Mutating an antibody Fv against a bacterial SPOR domain-containing protein

The starting design was an antibody Fv whose heavy chain (HC) and light chain (LC) loops both rested against the target, a bacterial SPOR domain-containing protein.

Target sequence: MPDAVKSRYVIQLERPGERVDMEFVRALLGGTGVELDAEYGPVPVNPGLGRFVVRGFASPEARALAERIPGIKFFADARQQPVD

Starting Fv: VH: EVQLVESGGGVVQPGRSLRLSCAASGFTFSKYASHWVRQAPGRGLEWVAVISLLGGETHYVDSVKGRFTISRDNSKNTLYLQMNSLRAEDTAVYFCASESDEYPNTIGYWGQGTLVTVSS VL: DIQMTQSPSSLSASVGDRVTITCRASQSIGFWLNWYQQKPGKAPNLLIFAASDLLSGVPSRFSGSGSGTEFTLTISSLQPEDFAAYYCLQQYSSPATFGQGTRLEIK

Co-folded model of the target and the binder:
Amino acid sequence: MPDAVKSRYVIQLERPGERVDMEFVRALLGGTGVELDAEYGPVPVNPGLGRFVVRGFASPEARALAERIPGIKFFADARQQPVD
Amino acid sequence: EVQLVESGGGVVQPGRSLRLSCAASGFTFSKYASHWVRQAPGRGLEWVAVISLLGGETHYVDSVKGRFTISRDNSKNTLYLQMNSLRAEDTAVYFCASESDEYPNTIGYWGQGTLVTVSS
Amino acid sequence: DIQMTQSPSSLSASVGDRVTITCRASQSIGFWLNWYQQKPGKAPNLLIFAASDLLSGVPSRFSGSGSGTEFTLTISSLQPEDFAAYYCLQQYSSPATFGQGTRLEIK
């Protein structure tokens, strides 16, 4: 069985009126196959818009499933950990 | 090709109203927050308002609160700015802007702007 | 509200010069600072997002640095087409706020 290729992403959530903590994010993205970085976030980016970011790894399939959820967007992780 | 095209600018007297529209194309408008930014003649940029992608959250610069209303119709790919009780200091070019589909938390796409002149 | 203080307000320089523009935030904004260029009569164009990340297609002579409260935009070898106004923008907190701008003039 071929292994799924996973890439690292910044995952932006825009969920106005929601209390966005990591428990909320895990529940929201549960079942998509996204692997969340438990040590990162949710980081407020524009909390007045209900906007937060987390980081994680996802195959193209997991990304596509997650992006169907309202307010979820994936971006390349330009602020990745030091190259190692 | 991403396009944002503003319309509805013009010359109006103080105390009157204007409604600006912005037609979006070339990207999935409903997936991104949208902004209005204005620039008085010879002056710097001033952020005016933002609306979330589904329209559930709005924020304004203090000088327009209670007078301006940002809204969107995702079925028409259109952003609006209702400007009531206009004042001379609202005279500016108004830019429609959208957040980028490539870079997080950035205003990445801009229209050409529409001029609003408020004078007696 | 977060105030952005941009300096200098205007700057004259020659082709080939190195120029630096600074923005200071009234409180920490992490790295959520964007830089825009605006040529006369045109809409602004994004140059740099997240303090230091250059947009595709922006010349490599442009660079950004900083985090927290202090940020810089540097043009390493000024070209005639770089005559423009430059603005920083914080989008960490609503209302978003621009710096007052820097008008860059070529001598």
């Amino acid at each position: 069985m071929p292994d799924a290729v996973k890439s690292r992403y910044v995952i932006q959530l825009e969920r106005p009126g929601e209390r966005v903590d990591m428990e909320f994010v895990r529940a929201l993205l549960g079942g998509t196959g996204v692997e969340l970085d438990a040590e990162y976030g949710p980081v407020p980016v524009n909390p007045g818009l209900g906007r937060f970011v987390v980081r994680g790894f996802a195959s193209p399939e997991a990304r596509a499933l997650a992006e169907r959820i309202p307010g979820i967007k994936f971006f390349a992780d330009a602020r990745q950990q030091p190259v190692d | 090709e991403v396009q944002l095209v503003e319309s509805g600018g013009g010359v109006v007297q103080p105390g009157r109203s204007l409604r600006l529209s912005c037609a979006a194309s070339g990207f999935t408008f409903s997936k991104y927050a949208s902004h209005w930014v204005r620039q008085a003649p010879g002056r710097g940029l001033e952020w005016v308002a933002v609306i979330s992608l589904l329209g559930g959250e709005t924020h304004y610069v203090d000088s327009v609160k209670g007078r301006f209303t940002i809204s969107r119709d995702n079925s028409k790919n259109t952003l609006y700015l209702q400007m009531n009780s206009l004042r001379a200091e609202d005279t500016a070019v108004y830019f429609c802007a959208s957040e980028s589909d490539e870079y997080p938390n950035t205003i990445g796409y801009w229209g050409q702007g529409t001029l609003v002149t408020v004078s007696s | 509200d977060i105030q952005m203080t941009q300096s200098p307000s205007s700057l004259s320089a020659s082709v080939g010069d190195r120029v630096t523009i600074t923005c200071r935030a009234s409180q920490s904004i992490g790295f959520w600072l964007n830089w825009y260029q605006q040529k006369p009569g045109k809409a602004p164009n994004l140059l740099i997002f997240a303090a230091s990340d250059l947009l595709s297609g922006v010349p490599s002579r442009f660079s950004g640095s900083g985090s927290g409260t202090e940020f810089t935009l540097t043009i390493s070898s000024l070209q005639p087409e770089d005559f423009a106004a430059y603005y920083c923008l914080q989008q960490y907190s609503s209302p978003a706020t621009f710096g007052q701008g820097t008008r860059l003039e070529i001598k």

Residues are numbered sequentially along each chain, and those without an HC or LC label belong to the target. All structures and binding outcomes were computed, and none was measured.

HC CDR2 lay against E14, P16, G48 and L49. In HC CDR3, HC E99 formed a salt bridge with R51, HC P104 packed against F75, and HC N105 reached Q12, V45 and R51. The LC met V45, N46 and R79. Each variant was compared with the parent sequence, meaning the best design up to that point.

1. HC H59Y/E99W was predicted to be harmful, and the parent sequence was kept. HC H59 had hydrogen-bonded to the G48 backbone and packed against G48 and L49, while HC E99 had paired with R51. The variant had no reliable pose. Trading a charge partner for bulky tryptophan may have been costly, although the tyrosine could also have been responsible.

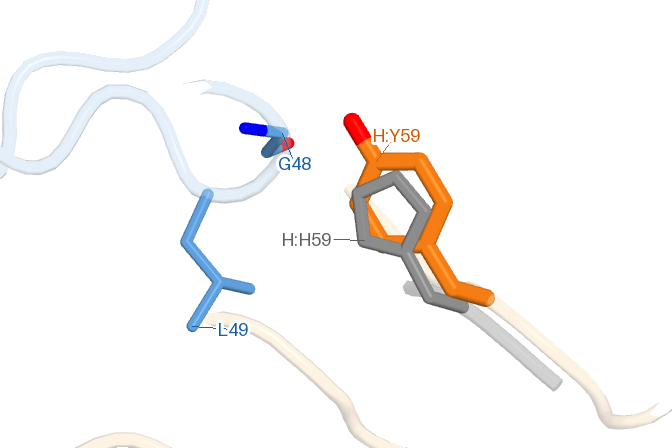
HC H59Y near G48 and L49, with the variant laid onto the earlier pose and the old side chain in gray, the new in orange and target residues in blue. Only one of the repeated predictions is pictured each time, with dashes for its possible hydrogen bonds; the discussion ignores those that don't recur across predictions.

2. The calculation disfavored HC D101N/N105P, which was discarded. HC D101 had only grazed F75, but HC N105 had hydrogen-bonded to R51, packed against V45 and bonded to Q12 through its backbone. Proline lacks both a polar side chain and a backbone NH, which suggests a cause, though the variant could not be placed with confidence.

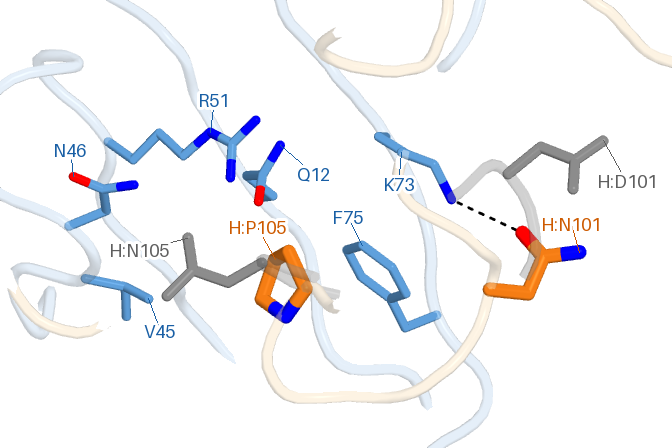
HC D101N/N105P with Q12, V45, R51 and F75.

3. With LC W32H/S93R, predicted binding was essentially unchanged, and the parent sequence stayed. LC W32 had packed against V45, and LC S93 had lightly touched N46. The variant's pose was uncertain, so whether the smaller ring preserved the packing remained unknown.

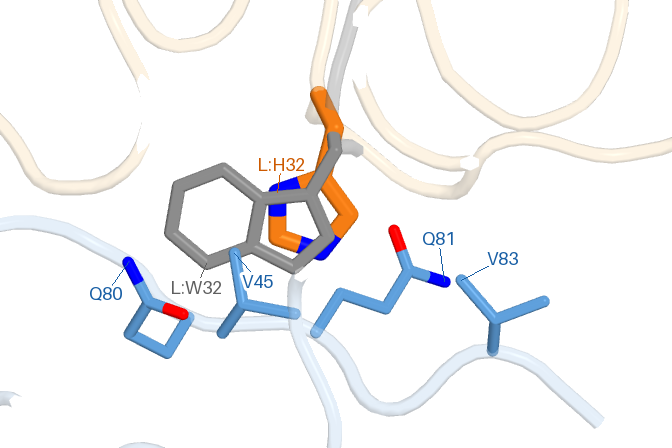
LC W32H with V45, Q80, Q81 and V83.

4. HC L54Q/LC A50Q was predicted to be harmless but offered no clear gain and was not adopted. HC Q54 made no consistent contact, where leucine had merely brushed P70. LC Q50 kept the hydrogen bond to R79, a backbone interaction that needs no particular side chain.

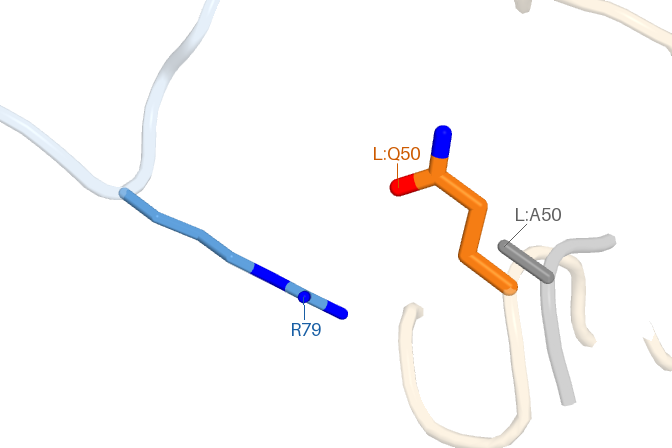
LC A50Q beside R79.

5. HC L53V/E102L was computed to be favorable and became the parent sequence. HC V53 kept the backbone hydrogen bond to E14 but lost leucine's packing there. HC L102 touched F75 as lightly as glutamate had. Elsewhere, LC D53 gained a salt bridge with R79, which may have contributed, but neither mutation could be credited alone.

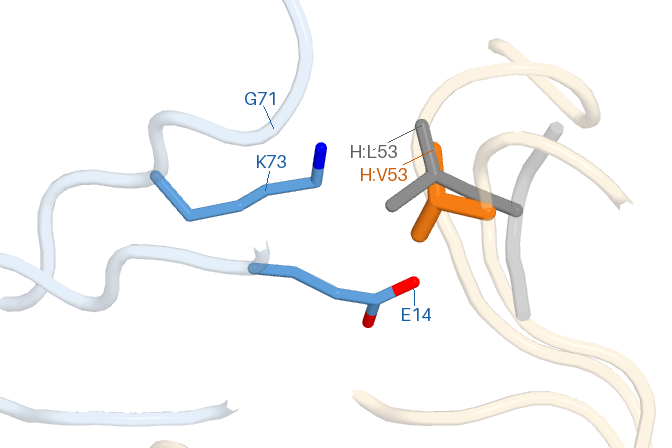
HC L53V with E14, G71 and K73.

6. Predicted binding improved with HC S52G, which was carried forward. Serine and glycine both barely reached E14 and L49. The model lost backbone hydrogen bonds from HC K31 to K73 and from LC Q91 to N46, along with LC Y92 packing against V45, so the contacts did not explain the gain. Glycine may have let CDR2 settle more comfortably.

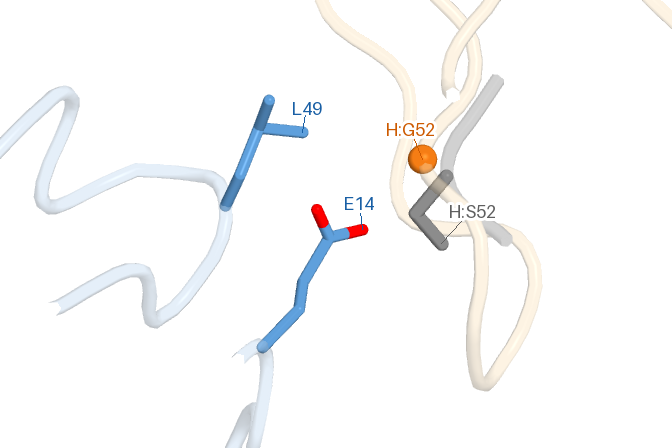
HC S52G between E14 and L49.

7. HC L54V/LC Y92F was predicted to be helpful and was adopted. HC L54 by now packed against P16 and P70, and valine kept both contacts while adding a backbone hydrogen bond to E14. A compact nonpolar side chain plausibly suited these proline rings, which the glutamine of variant 4 had not engaged. LC F92 preserved tyrosine's backbone-to-backbone bond with N46.

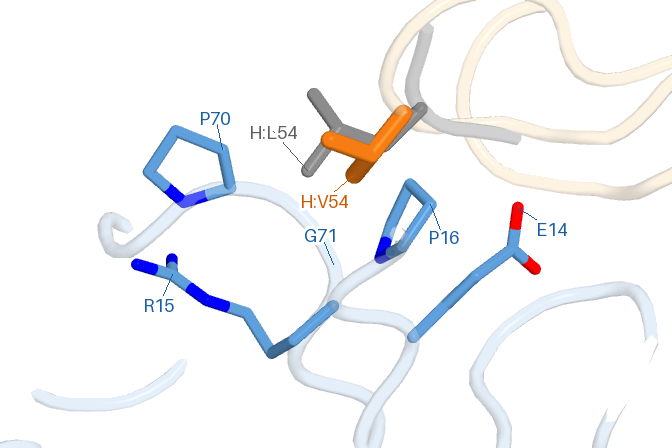
HC L54V with E14, P16 and P70.

8. LC F92L/S94R was computed to be strongly unfavorable and was rejected. LC L92 packed against V45 but lost the backbone bond with N46. LC R94 lay against G48, giving up serine's hydrogen bond to N46. HC N105 gained a bond to the V45 backbone, but the weakened hold on N46 probably mattered more.

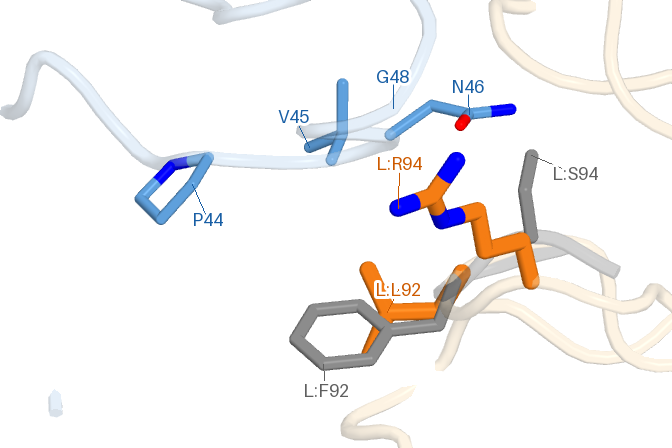
LC F92L/S94R with P44, V45, N46 and G48.

9. The calculation favored HC Y32N/E99D, making it the parent sequence. The shorter HC D99 maintained the salt bridge with R51. HC N32 barely touched K73, against which tyrosine had packed, and HC D101 now formed a salt bridge with that lysine. Removing the ring may have opened the way for this pairing. HC N105 also gained a bond to the V45 backbone, while HC V54 lost its bond to E14.

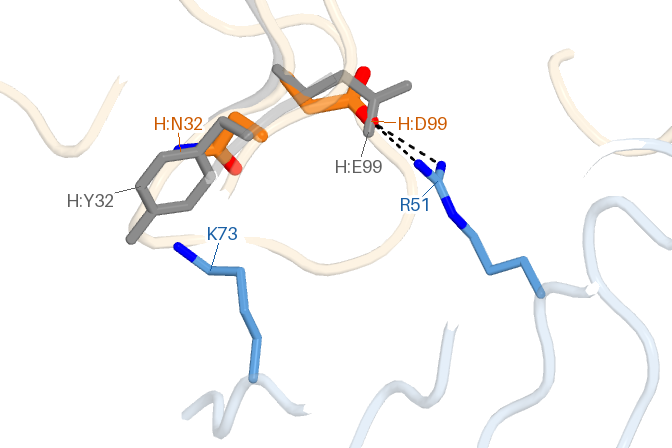
HC Y32N/E99D with R51 and K73.

10. LC S94E/A96Q improved predicted binding and was retained. LC E94 hydrogen-bonded to N46, as serine had, and added packing against N46 and G48. LC Q96 just reached N46, where alanine had made no stable contact. LC F92 gained packing against P47, and HC H59 lost it against L49. Unlike the arginine of variant 8, glutamate can accept a hydrogen bond from the asparagine amide, a possible reason it fitted here.

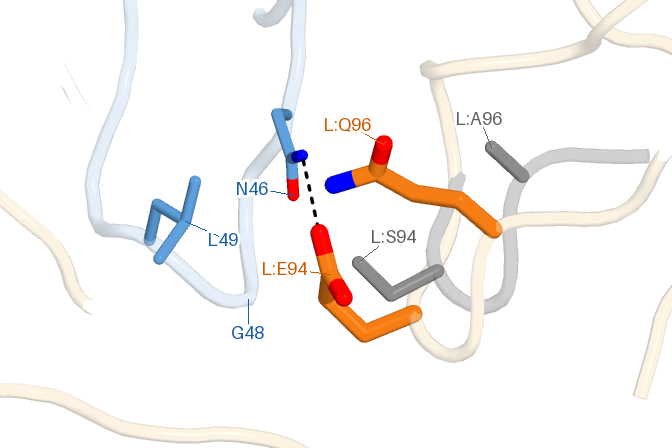
LC S94E/A96Q with N46, G48 and L49.

11. HC G52N/D101K/Y103D was predicted to be very harmful and was dropped. HC G52 had only skimmed E14 and L49, and HC Y103 had skimmed F75, but HC D101 had paired with K73. Lysine there would confront a like charge, and asparagine would refill the space freed at HC position 52. Without a trustworthy pose, both explanations remained conjecture.

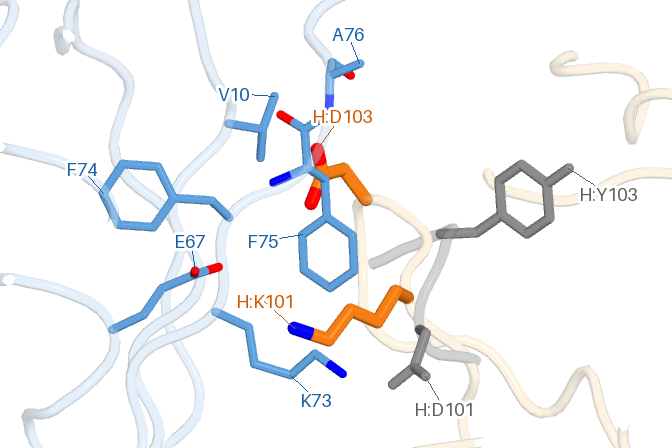
HC D101K/Y103D near E67, K73 and F75, with the variant laid onto the earlier pose.

12. Predicted binding was reduced by HC K31Y/LC Q91Y, so the parent sequence stood. HC K31 had hydrogen-bonded to the E67 backbone, whereas tyrosine only grazed E67 and K73. LC Y91 bonded to R51, replacing the backbone bond to N46 that LC Q91 had regained. LC E94 gained packing against L49, but HC V50 lost it, and HC N105 lost packing against R51. The rings apparently disturbed more than they supplied.

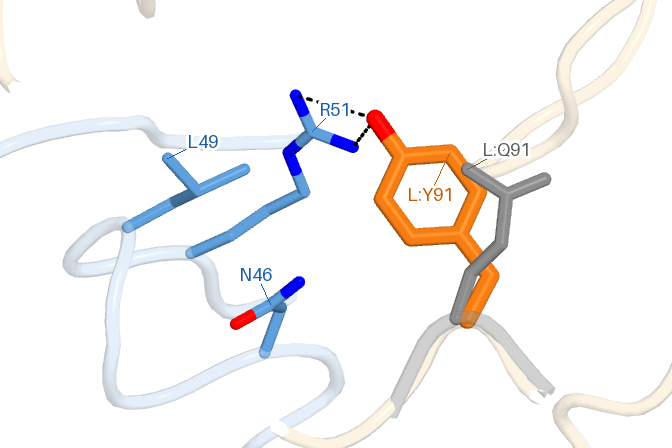
LC Q91Y with N46, L49 and R51.

13. LC G30N/Q91V was computed to be unfavorable and was set aside. LC position 30 had no lasting target contact with either residue. LC V91 barely met V45 and N46 and lacked the backbone bond to N46, while the HC D101 salt bridge with K73 also disappeared. Together with variant 12, this suggested that glutamine helped position the LC backbone.

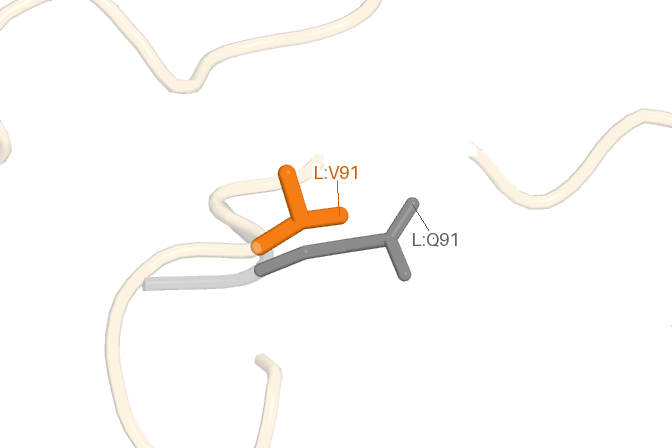
LC Q91V, with no target residue close enough to be drawn.

14. HC E57T/Y103H left predicted binding about the same and was not taken up. HC E57 had packed against P16 and L49, while threonine only brushed these and G48. Histidine, like tyrosine, scarcely touched F75. Both positions seemed tolerant of these mutations.

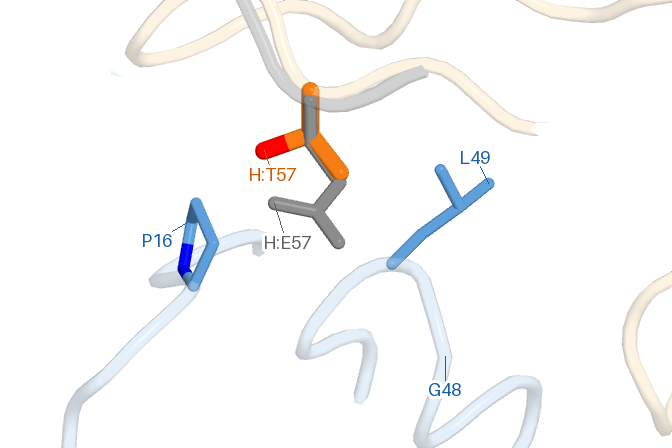
HC E57T with P16, G48 and L49.

15. HC A33G/Y103H/LC Q91V was strongly disfavored by the calculation and was discarded. HC G33 and HC H103 kept their predecessors' faint contacts with R51 and F75, respectively. LC V91 again lacked the backbone bond to N46, and LC E94 lost packing against G48. The echo of variant 13 pointed toward LC Q91V, although it was never tested alone.

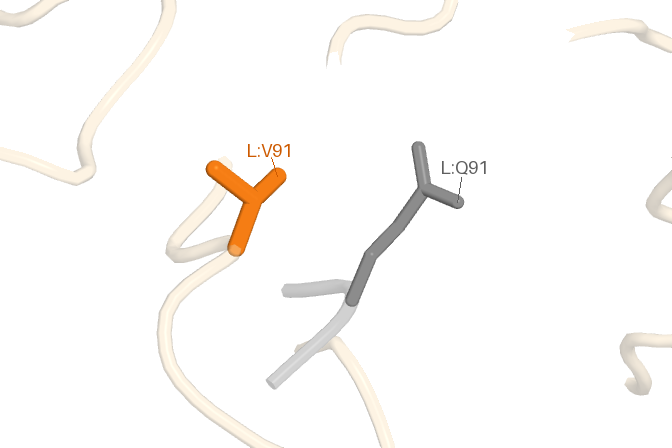
LC Q91V, shown without target residues because none lies near enough.

16. HC A33G/S34M/E57T was predicted to be helpful and became the parent sequence. HC G33 still barely touched R51, and HC M34, like serine, made no persistent target contact. HC T57 packed against L49 but gave up P16. HC V54 recovered its bond to E14, HC H59 regained L49, and HC P104 added packing against Q12, while packing of HC N105 against R51 and LC E94 against G48 was lost. Methionine may have acted indirectly by supporting the loops, but its effect was not isolated.

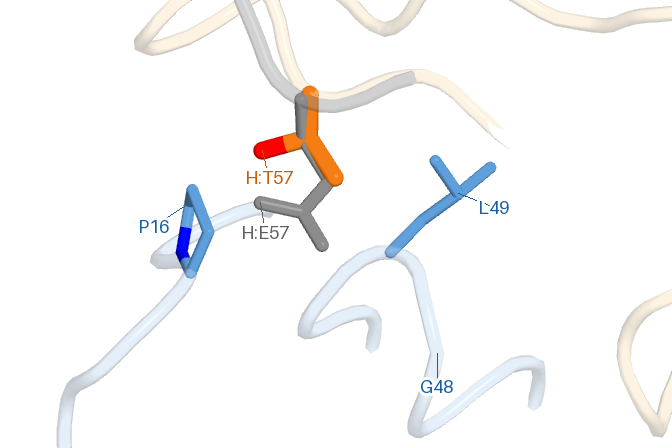
HC E57T beside P16, G48 and L49.

Variant 16 was the best design overall, with a confidently modelled interface and predicted binding far better than at the start. It carried HC Y32N/A33G/S34M/S52G/L53V/L54V/E57T/E99D/E102L and LC Y92F/S94E/A96Q.

Final Fv: VH: EVQLVESGGGVVQPGRSLRLSCAASGFTFSKNGMHWVRQAPGRGLEWVAVIGVVGGTTHYVDSVKGRFTISRDNSKNTLYLQMNSLRAEDTAVYFCASDSDLYPNTIGYWGQGTLVTVSS VL: DIQMTQSPSSLSASVGDRVTITCRASQSIGFWLNWYQQKPGKAPNLLIFAASDLLSGVPSRFSGSGSGTEFTLTISSLQPEDFAAYYCLQQFSEPQTFGQGTRLEIK

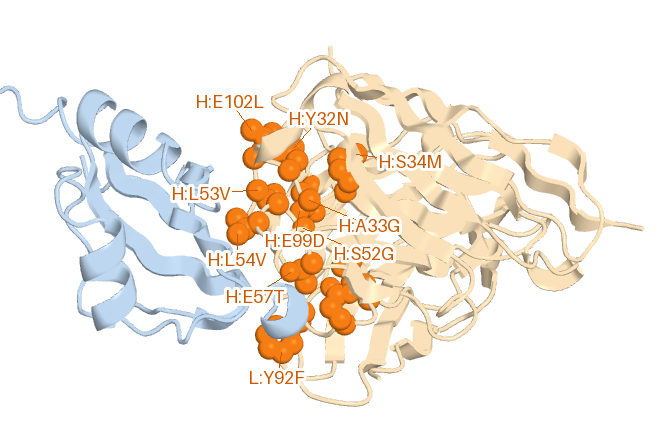
The final complex, with the target in pale blue, the Fv in pale orange and side chains differing from the start as orange spheres.

For this target, the predictions favored acidic partners for two basic residues, HC D99 for R51 and HC D101 for K73, with HC N32 also bonding to K73 and HC K31 to the E67 backbone. In CDR2, they favored glycine at HC 52 and compact valines at HC 53 and 54, whose backbones bonded to E14 while HC V54 covered P16 and P70. HC V50, HC T57 and HC H59 packed around L49. In CDR3, HC P104 supplied a nonpolar surface for Q12, V53 and F75, and HC N105 a small polar link to Q12, V45 and R51.

On the LC, the preferred arrangement set aromatic LC W32 and LC F92 against V45, with N46 held by the LC Q91 backbone and a hydrogen-bond acceptor at LC 94. The calculations argued against variants that removed the acids at HC 99 or 101, put proline at HC 105, replaced LC Q91, or otherwise broke the bonds to N46. Because these mutations always came in combinations, their individual costs remained inferences.